The target is a Syntaxin-6_N domain-containing protein from Hymenolepididae, a tapeworm family, and the sequence may cover just one domain.

Target sequence: MDRPDPFYVVRDEIVKSLSQARVEYEAWKHEVVTKSTNIKPMETALRESVRNIDWDLEDLQETVLIVEKNPSKFCISSEELRSRQQFLQEVKNIVKNVKDQLYDPNELITGIQKPIKFDVAIANNAVSGAANRLNQNMHHNLP

Starting nanobody (VHH): DVQLVESGGGLVQPGGSLRLSCAASESIFSAFALAWYRQGPGEQRELVAVITLTGSTNYADSVKGRFTISRDNAKNMVYLLMSNLRPEDTAVYYCNRRGRTPWGQGTQVTVSS

Folding the sequences together gives this model.
Amino acid sequence: MDRPDPFYVVRDEIVKSLSQARVEYEAWKHEVVTKSTNIKPMETALRESVRNIDWDLEDLQETVLIVEKNPSKFCISSEELRSRQQFLQEVKNIVKNVKDQLYDPNELITGIQKPIKFDVAIANNAVSGAANRLNQNMHHNLP
Amino acid sequence: DVQLVESGGGLVQPGGSLRLSCAASESIFSAFALAWYRQGPGEQRELVAVITLTGSTNYADSVKGRFTISRDNAKNMVYLLMSNLRPEDTAVYYCNRRGRTPWGQGTQVTVSS
């Protein structure tokens, strides 16, 4: 196999970026809800992190396409492929929801939209335990 | 650690051609889209071309039909072939993973008669 399966390389980068984005989101959310004048730097940092995750999602999608087009090269089960697609979709949903709140933060202030949870469902795959550990750590550190 | 090193810049006449090279320090780069950016005098850095891990490409409108991005994952290299160069292509060119810090030193391209 001359071309190793890059899914886990890109997935691990996304998990790191989600951890960073969660920290930035909580800081931004706090400034928005308290109507602080210190919102702009938090907003800029969060927008940048979300943009970077969007780019990595494109790369992740490419890793899934390679497997779908080359089933004889990659020995992964249908269950593993579904798990990869689920992770991709869950991260896409998080990114979309953050972008929606960045577009109209008043909905967060008025309670129309709830704060976003950065949980991704990969707990049933031993090689994907990094995202599950991220969720646990972030939940323990919130007030 | 992610390092991308640009080379191949220089002085060229209008209408000329130049090929830029980007050496990736690690094979891990083959999993990601890589891109060329440029920053002209007094301008903000702008995206020029992108190539994905599968070889799909996208170009800024200002360079379509003149520039070609390619990659050789066996050599950990990305290239930008620039043809029919114009004075407005004068810039420092950067190779990067979609705008991530840190940026490399870049390679200067100057198009002048």

The site is mostly helical, mixing acidic target residues (E13, D56, E58, D59, E62) with hydrophobic ones (V9, V10, W55, I66). Numbering runs sequentially along each chain, not by an antibody scheme. All structures and outcomes here come from computational prediction, not measurement. Each trial mutates the best binder so far, called the parent sequence.

## Trial 1: R97→Y

R97 in CDR3 forms a salt bridge with target E13. With tyrosine there, the nanobody is predicted to be a far poorer binder than the parent sequence. Y97 finds no stable contact, and the binder shifts, its R100 leaving target N52 and pairing with E13. Removing a positive charge beside an acidic surface is the likely cost.

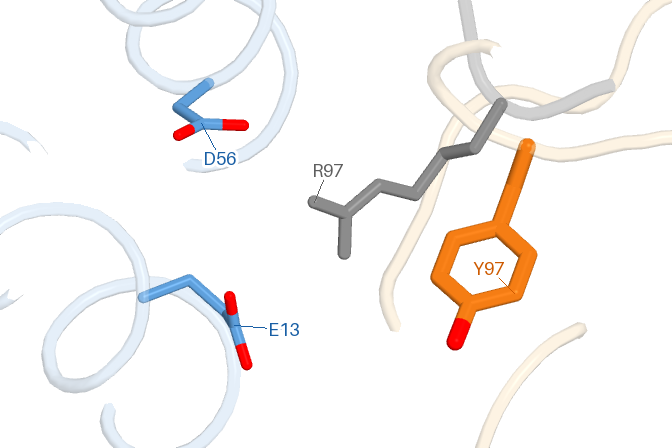
R97→Y near target E13 and D56, with the old side chain gray, the new one orange and target residues blue. In every panel, a dashed line is a polar contact in that particular model; the text follows the consensus of the predictions, so the two can differ.

## Trial 2: F32→N + L53→F

F32 in CDR1 rests against target V9, V10, E13 and D59, while L53 in CDR2 touches target E62 and I66. The pair is computed to be highly unfavorable for binding. No reliable bound arrangement emerges, so lost hydrophobic packing at 32 and extra bulk at 53 both remain suspects.

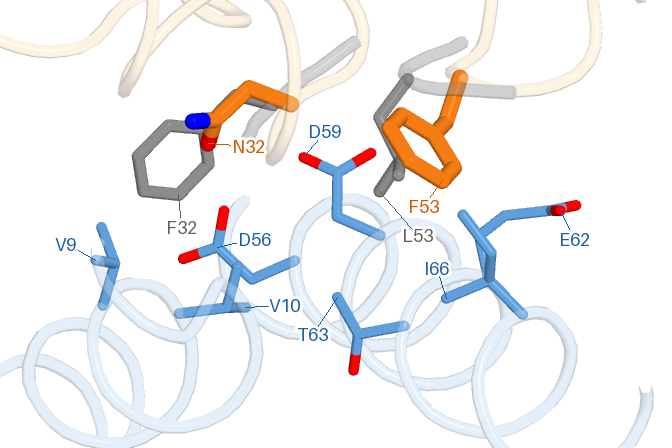
F32→N + L53→F among target V9, V10, D59, E62 and I66.

## Trial 3: F32→P + R98→Y

Proline replaces the ring lying on target V9 and V10, and tyrosine replaces R98, which leans on target W55 and pairs with E58. Predicted binding is much weaker. The nanobody cannot be placed with confidence. Proline may distort CDR1 and tyrosine removes a charge, but their effects cannot be separated.

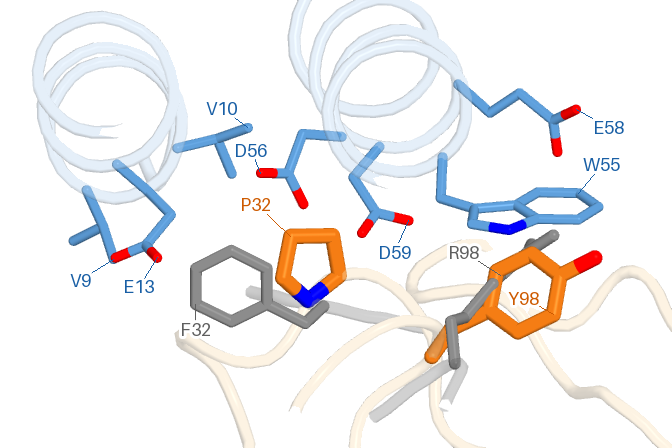
F32→P + R98→Y laid onto the parent's pose, near target V9, V10, W55 and E58.

## Trial 4: A33→Y + T54→L

Binder A33 hydrogen bonds to target D59 through its backbone, and binder T54 hydrogen bonds to target E62 while touching I66. The modelled consequence for complex formation is a large loss. The docking becomes uncertain, perhaps because tyrosine crowds the interface or because leucine lacks threonine's hydroxyl.

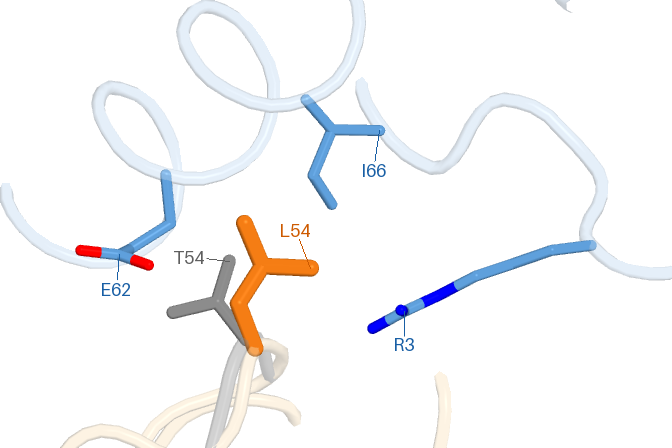
T54→L laid onto the parent's pose, with target R3, E62 and I66.

## Trial 5: T54→K + R97→K

Lysines replace T54, a hydrogen-bond partner of target E62, and R97, the salt-bridge partner of target E13. The calculation suggests far poorer binding. K54 touches E62 without the hydrogen bond, and K97 makes no lasting contact. Positive charge alone seems insufficient, though either mutation could account for the drop.

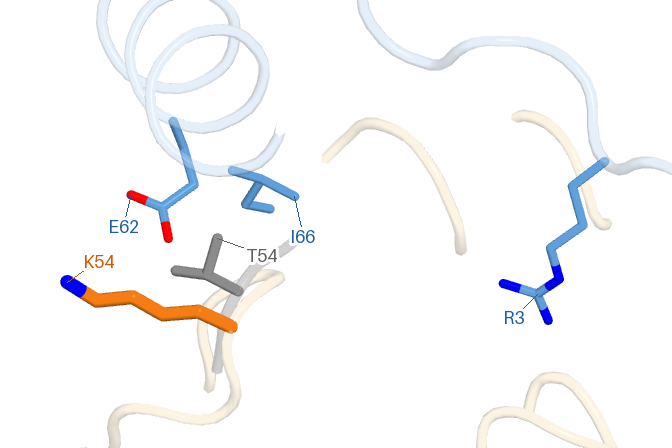
T54→K with target R3, E62 and I66.

## Trial 6: A33→I

A33, whose backbone bonds to target D59, now changes alone. Against the parent sequence, the predicted outcome is a large loss. There is no trustworthy complex to inspect, but a backbone this close to the target probably leaves little room for a larger side chain.

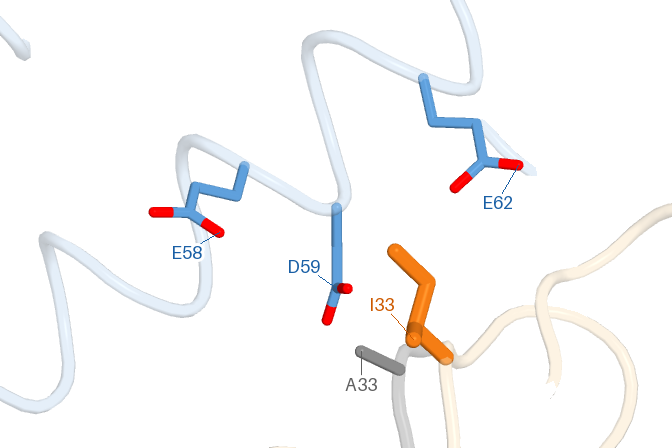
A33→I beside target E58, D59 and E62.

## Trial 7: R98→K

Binder R98 lies against target W55 and forms a salt bridge with E58. The lysine version is expected to bind about as well as the parent sequence. K98 keeps both interactions, and binder L53 picks up target T63. A long aliphatic stem with a positive tip appears sufficient here. With no clear gain, R98 stays.

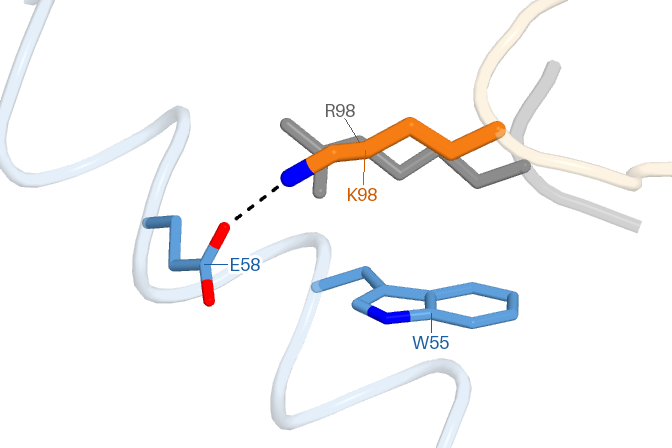
R98→K with target W55 and E58.

## Trial 8: A31→Q

A31 in CDR1 sits against target V9. Glutamine here is predicted to be unfavorable for binding. Q31 still touches V9, so the contacts do not explain the decline, although a polar amide may suit a valine neighbor less than a methyl group does.

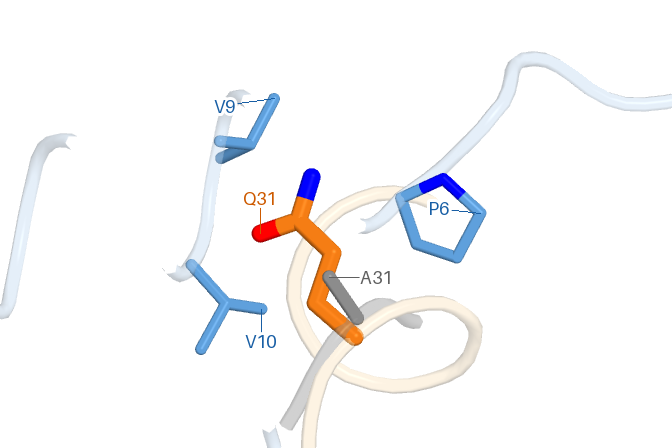
A31→Q near target P6, V9 and V10.

## Trial 9: F32→L

Leucine replaces the binder ring that spans target V9, V10, E13 and D59. Modelled binding is much weaker. The nanobody has no dependable placement, suggesting that a smaller, branched hydrophobe cannot stand in for the broad, flat ring.

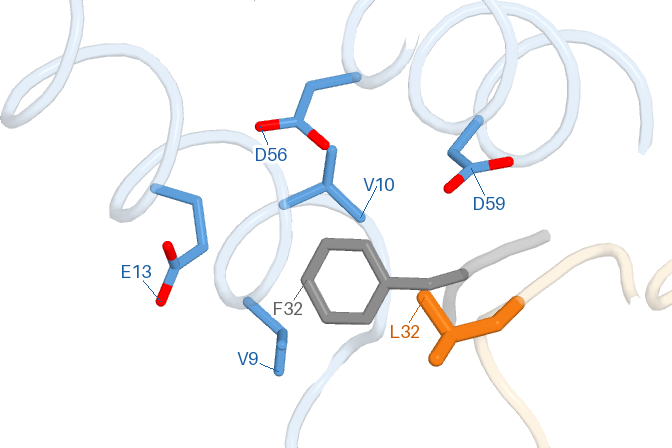
F32→L among target V9, V10, E13, D56 and D59.

## Trial 10: S30→D

S30 in CDR1 only grazes R3, in the target's N-terminal loop. For complex formation, aspartate brings a predicted gain. D30 and nearby binder E26 both form salt bridges with R3, which plausibly anchors this edge of the interface. Elsewhere, binder L53 gains target T63, while binder F32 and T54 lose their packing against target E13 and I66, respectively. D30 joins the parent sequence.

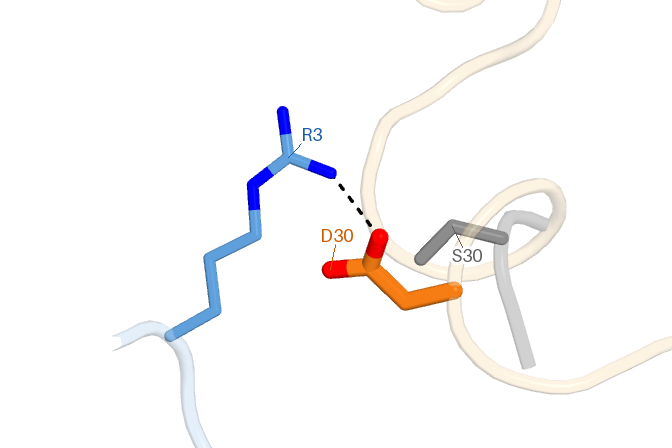
S30→D beside target R3.

## Trial 11: F32→M

In the new parent sequence, F32 covers target V9, V10 and D59. Modelling methionine there suggests far poorer binding. No convincing complex forms. Methionine is hydrophobic and fairly large, so the missing ingredient may be the ring's rigid shape.

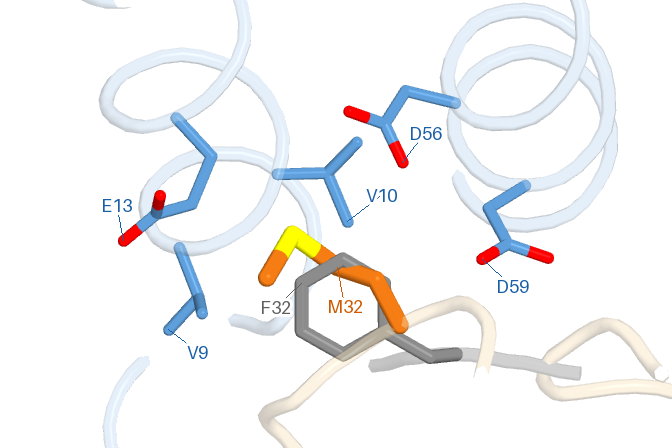
F32→M with target V9, V10, E13, D56 and D59.

## Trial 12: R97→Y

This mutation returns with D30 in place and R97 still paired with target E13. Relative to the parent sequence, the computed result is a large loss. Y97 again has no steady partner, and binder R98 loses packing against target E58, although binder F32 regains target E13. The added interactions at target R3 apparently cannot replace this arginine.

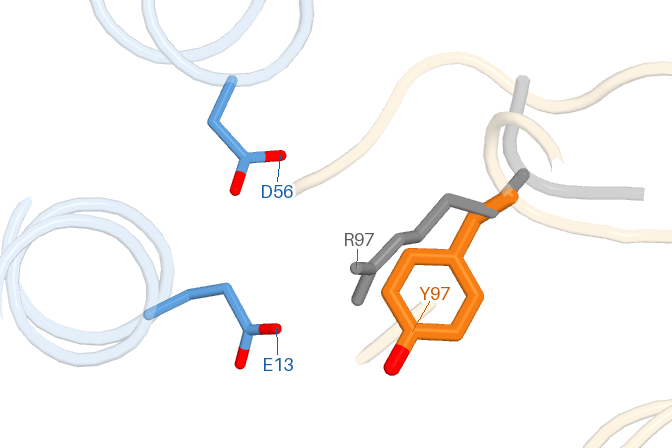
R97→Y near target E13 and D56.

## Trial 13: F32→Q

Glutamine replaces the phenylalanine facing target V9, V10 and D59. This variant is predicted to be a much poorer binder than the parent sequence. Its position on the target is unresolved, and a flexible polar side chain presumably covers the two valines badly.

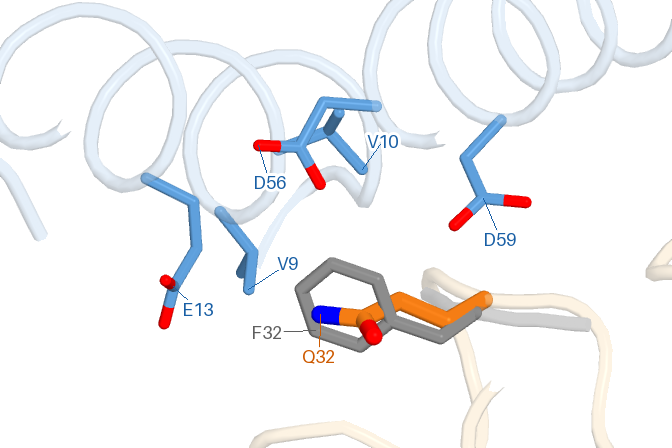
F32→Q among target V9, V10, E13, D56 and D59.

## Trial 14: E26→L

Binder E26 lies against target R3 and forms a salt bridge with it. Leucine is computed to be favorable for binding. L26 keeps the packing without the charge pair, while binder R98 loses packing against target E58 and binder R100 loses its hydrogen bond to the target's N52 backbone. These contacts do not explain the gain. Possibly leucine suits the aliphatic stem of R3 while binder D30 satisfies its charge. L26 is carried forward.

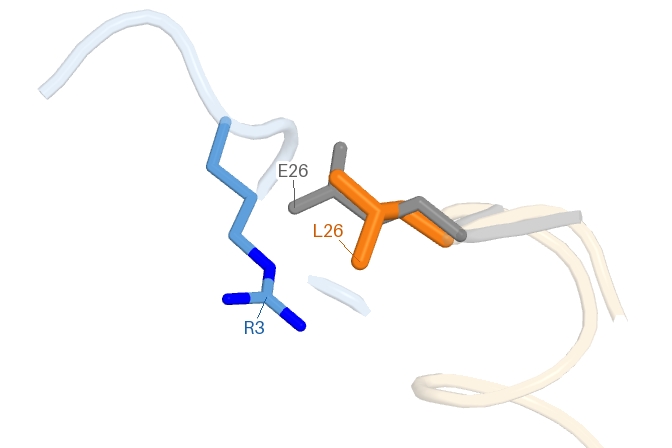
E26→L beside target R3.

## Trial 15: D30→S

This reverts binder D30, now the salt-bridge partner of target R3, to serine. Predicted binding is weaker. S30 hardly reaches R3, and binder R100 recovering its bond to the target's N52 backbone does not compensate. Position 30 seems to benefit from a real contact with the target, and D30 stays.

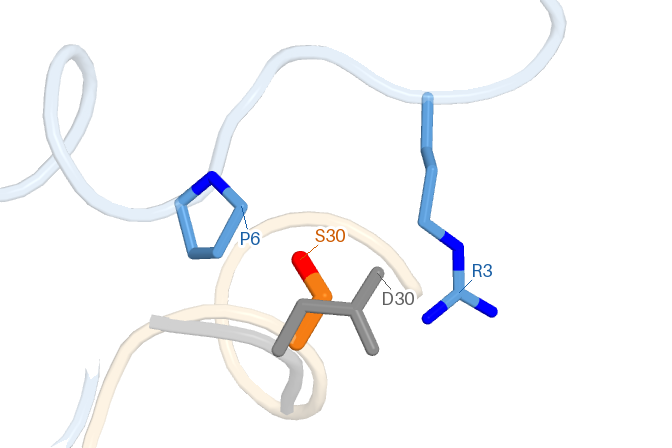
D30→S near target R3 and P6.

## Trial 16: D30→I + L53→I

Binder D30 pairs with target R3, and binder L53 touches target E62, T63 and I66. The modelled effect of the two isoleucines on complex formation is a gain. I30 trades the salt bridge for packing against target P4 and P6, I53 keeps leucine's partners, and binder T54 loses a backbone hydrogen bond to target E62. Nonpolar contact with the proline rings is a plausible explanation, but neither mutation is tested alone. Both enter the parent sequence.

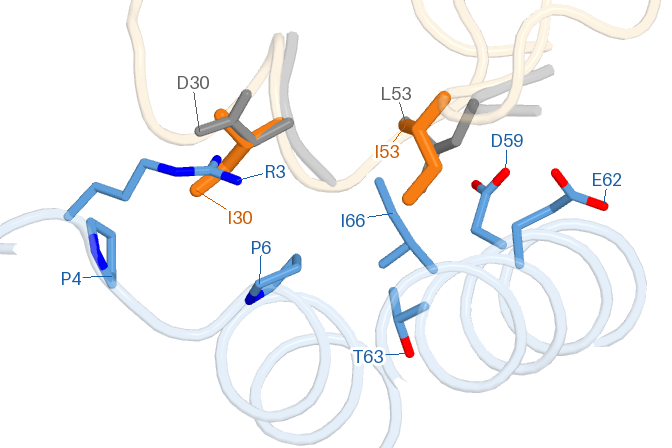
D30→I + L53→I with target R3, P4, P6, E62, T63 and I66.

## Trial 17: S27→G + T54→I

Binder S27 just brushes target V9, while binder T54 hydrogen bonds to target E62 and rests against E62 and I66. The prediction points to poorer binding. G27 remains marginal, and I54 keeps the packing but loses the hydrogen bond. The missing hydroxyl could be responsible, as could a more flexible CDR1. Neither mutation is kept.

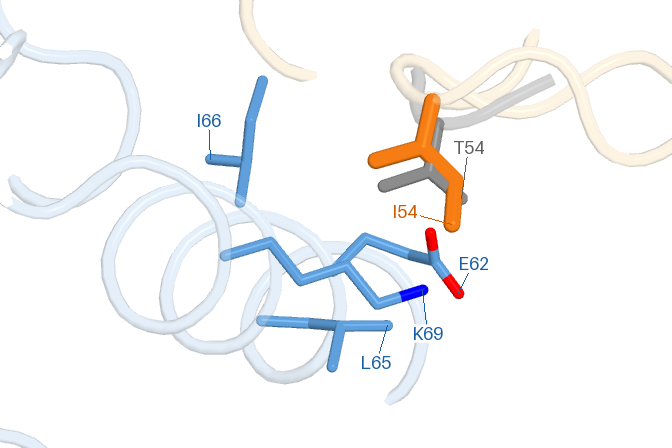
T54→I near target E62, L65, I66 and K69.

## The resulting design

The best design comes from trial 16 and differs from the start by E26→L + S30→I + L53→I. It is predicted to bind far better than the starting nanobody, with a confidently modelled interface.

Final sequence: DVQLVESGGGLVQPGGSLRLSCAASLSIFIAFALAWYRQGPGEQRELVAVITITGSTNYADSVKGRFTISRDNAKNMVYLLMSNLRPEDTAVYYCNRRGRTPWGQGTQVTVSS

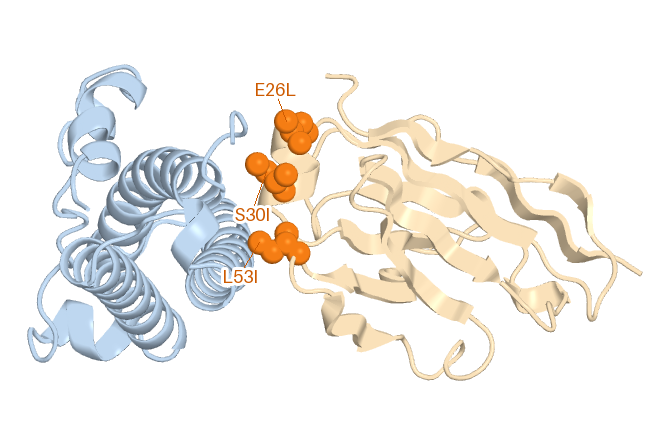
The whole final complex, with the target pale blue, the binder pale orange and side chains that differ from the start as orange spheres.

## What this target wants

The predictions favor phenylalanine at binder position 32, over target V9 and V10, flanked by small residues: A31 against target P6 and V9, and A33 with its backbone bonded to target D59. They also favor a cationic CDR3 against the acidic helices. Binder R97 and R100 pair with target E13 and D56, while position 98 accepts arginine or lysine beside target W55 and E58.

In CDR2, the favored arrangement is an aliphatic residue at 53 against target T63 and I66, with binder T52 and T54 hydrogen bonding to target E62. The evidence for keeping T54 comes only from double mutations, and T52 and R100 are never varied.

The predicted gains all involve the CDR1 edge facing the target's N-terminus. Leucine suits position 26, and position 30 does better with a side chain that engages the target: aspartate on target R3 or, in the best design, isoleucine on target P4 and P6. The models argue against replacing the binder's F32 ring even with leucine or methionine, enlarging A31 or A33, and giving up R97.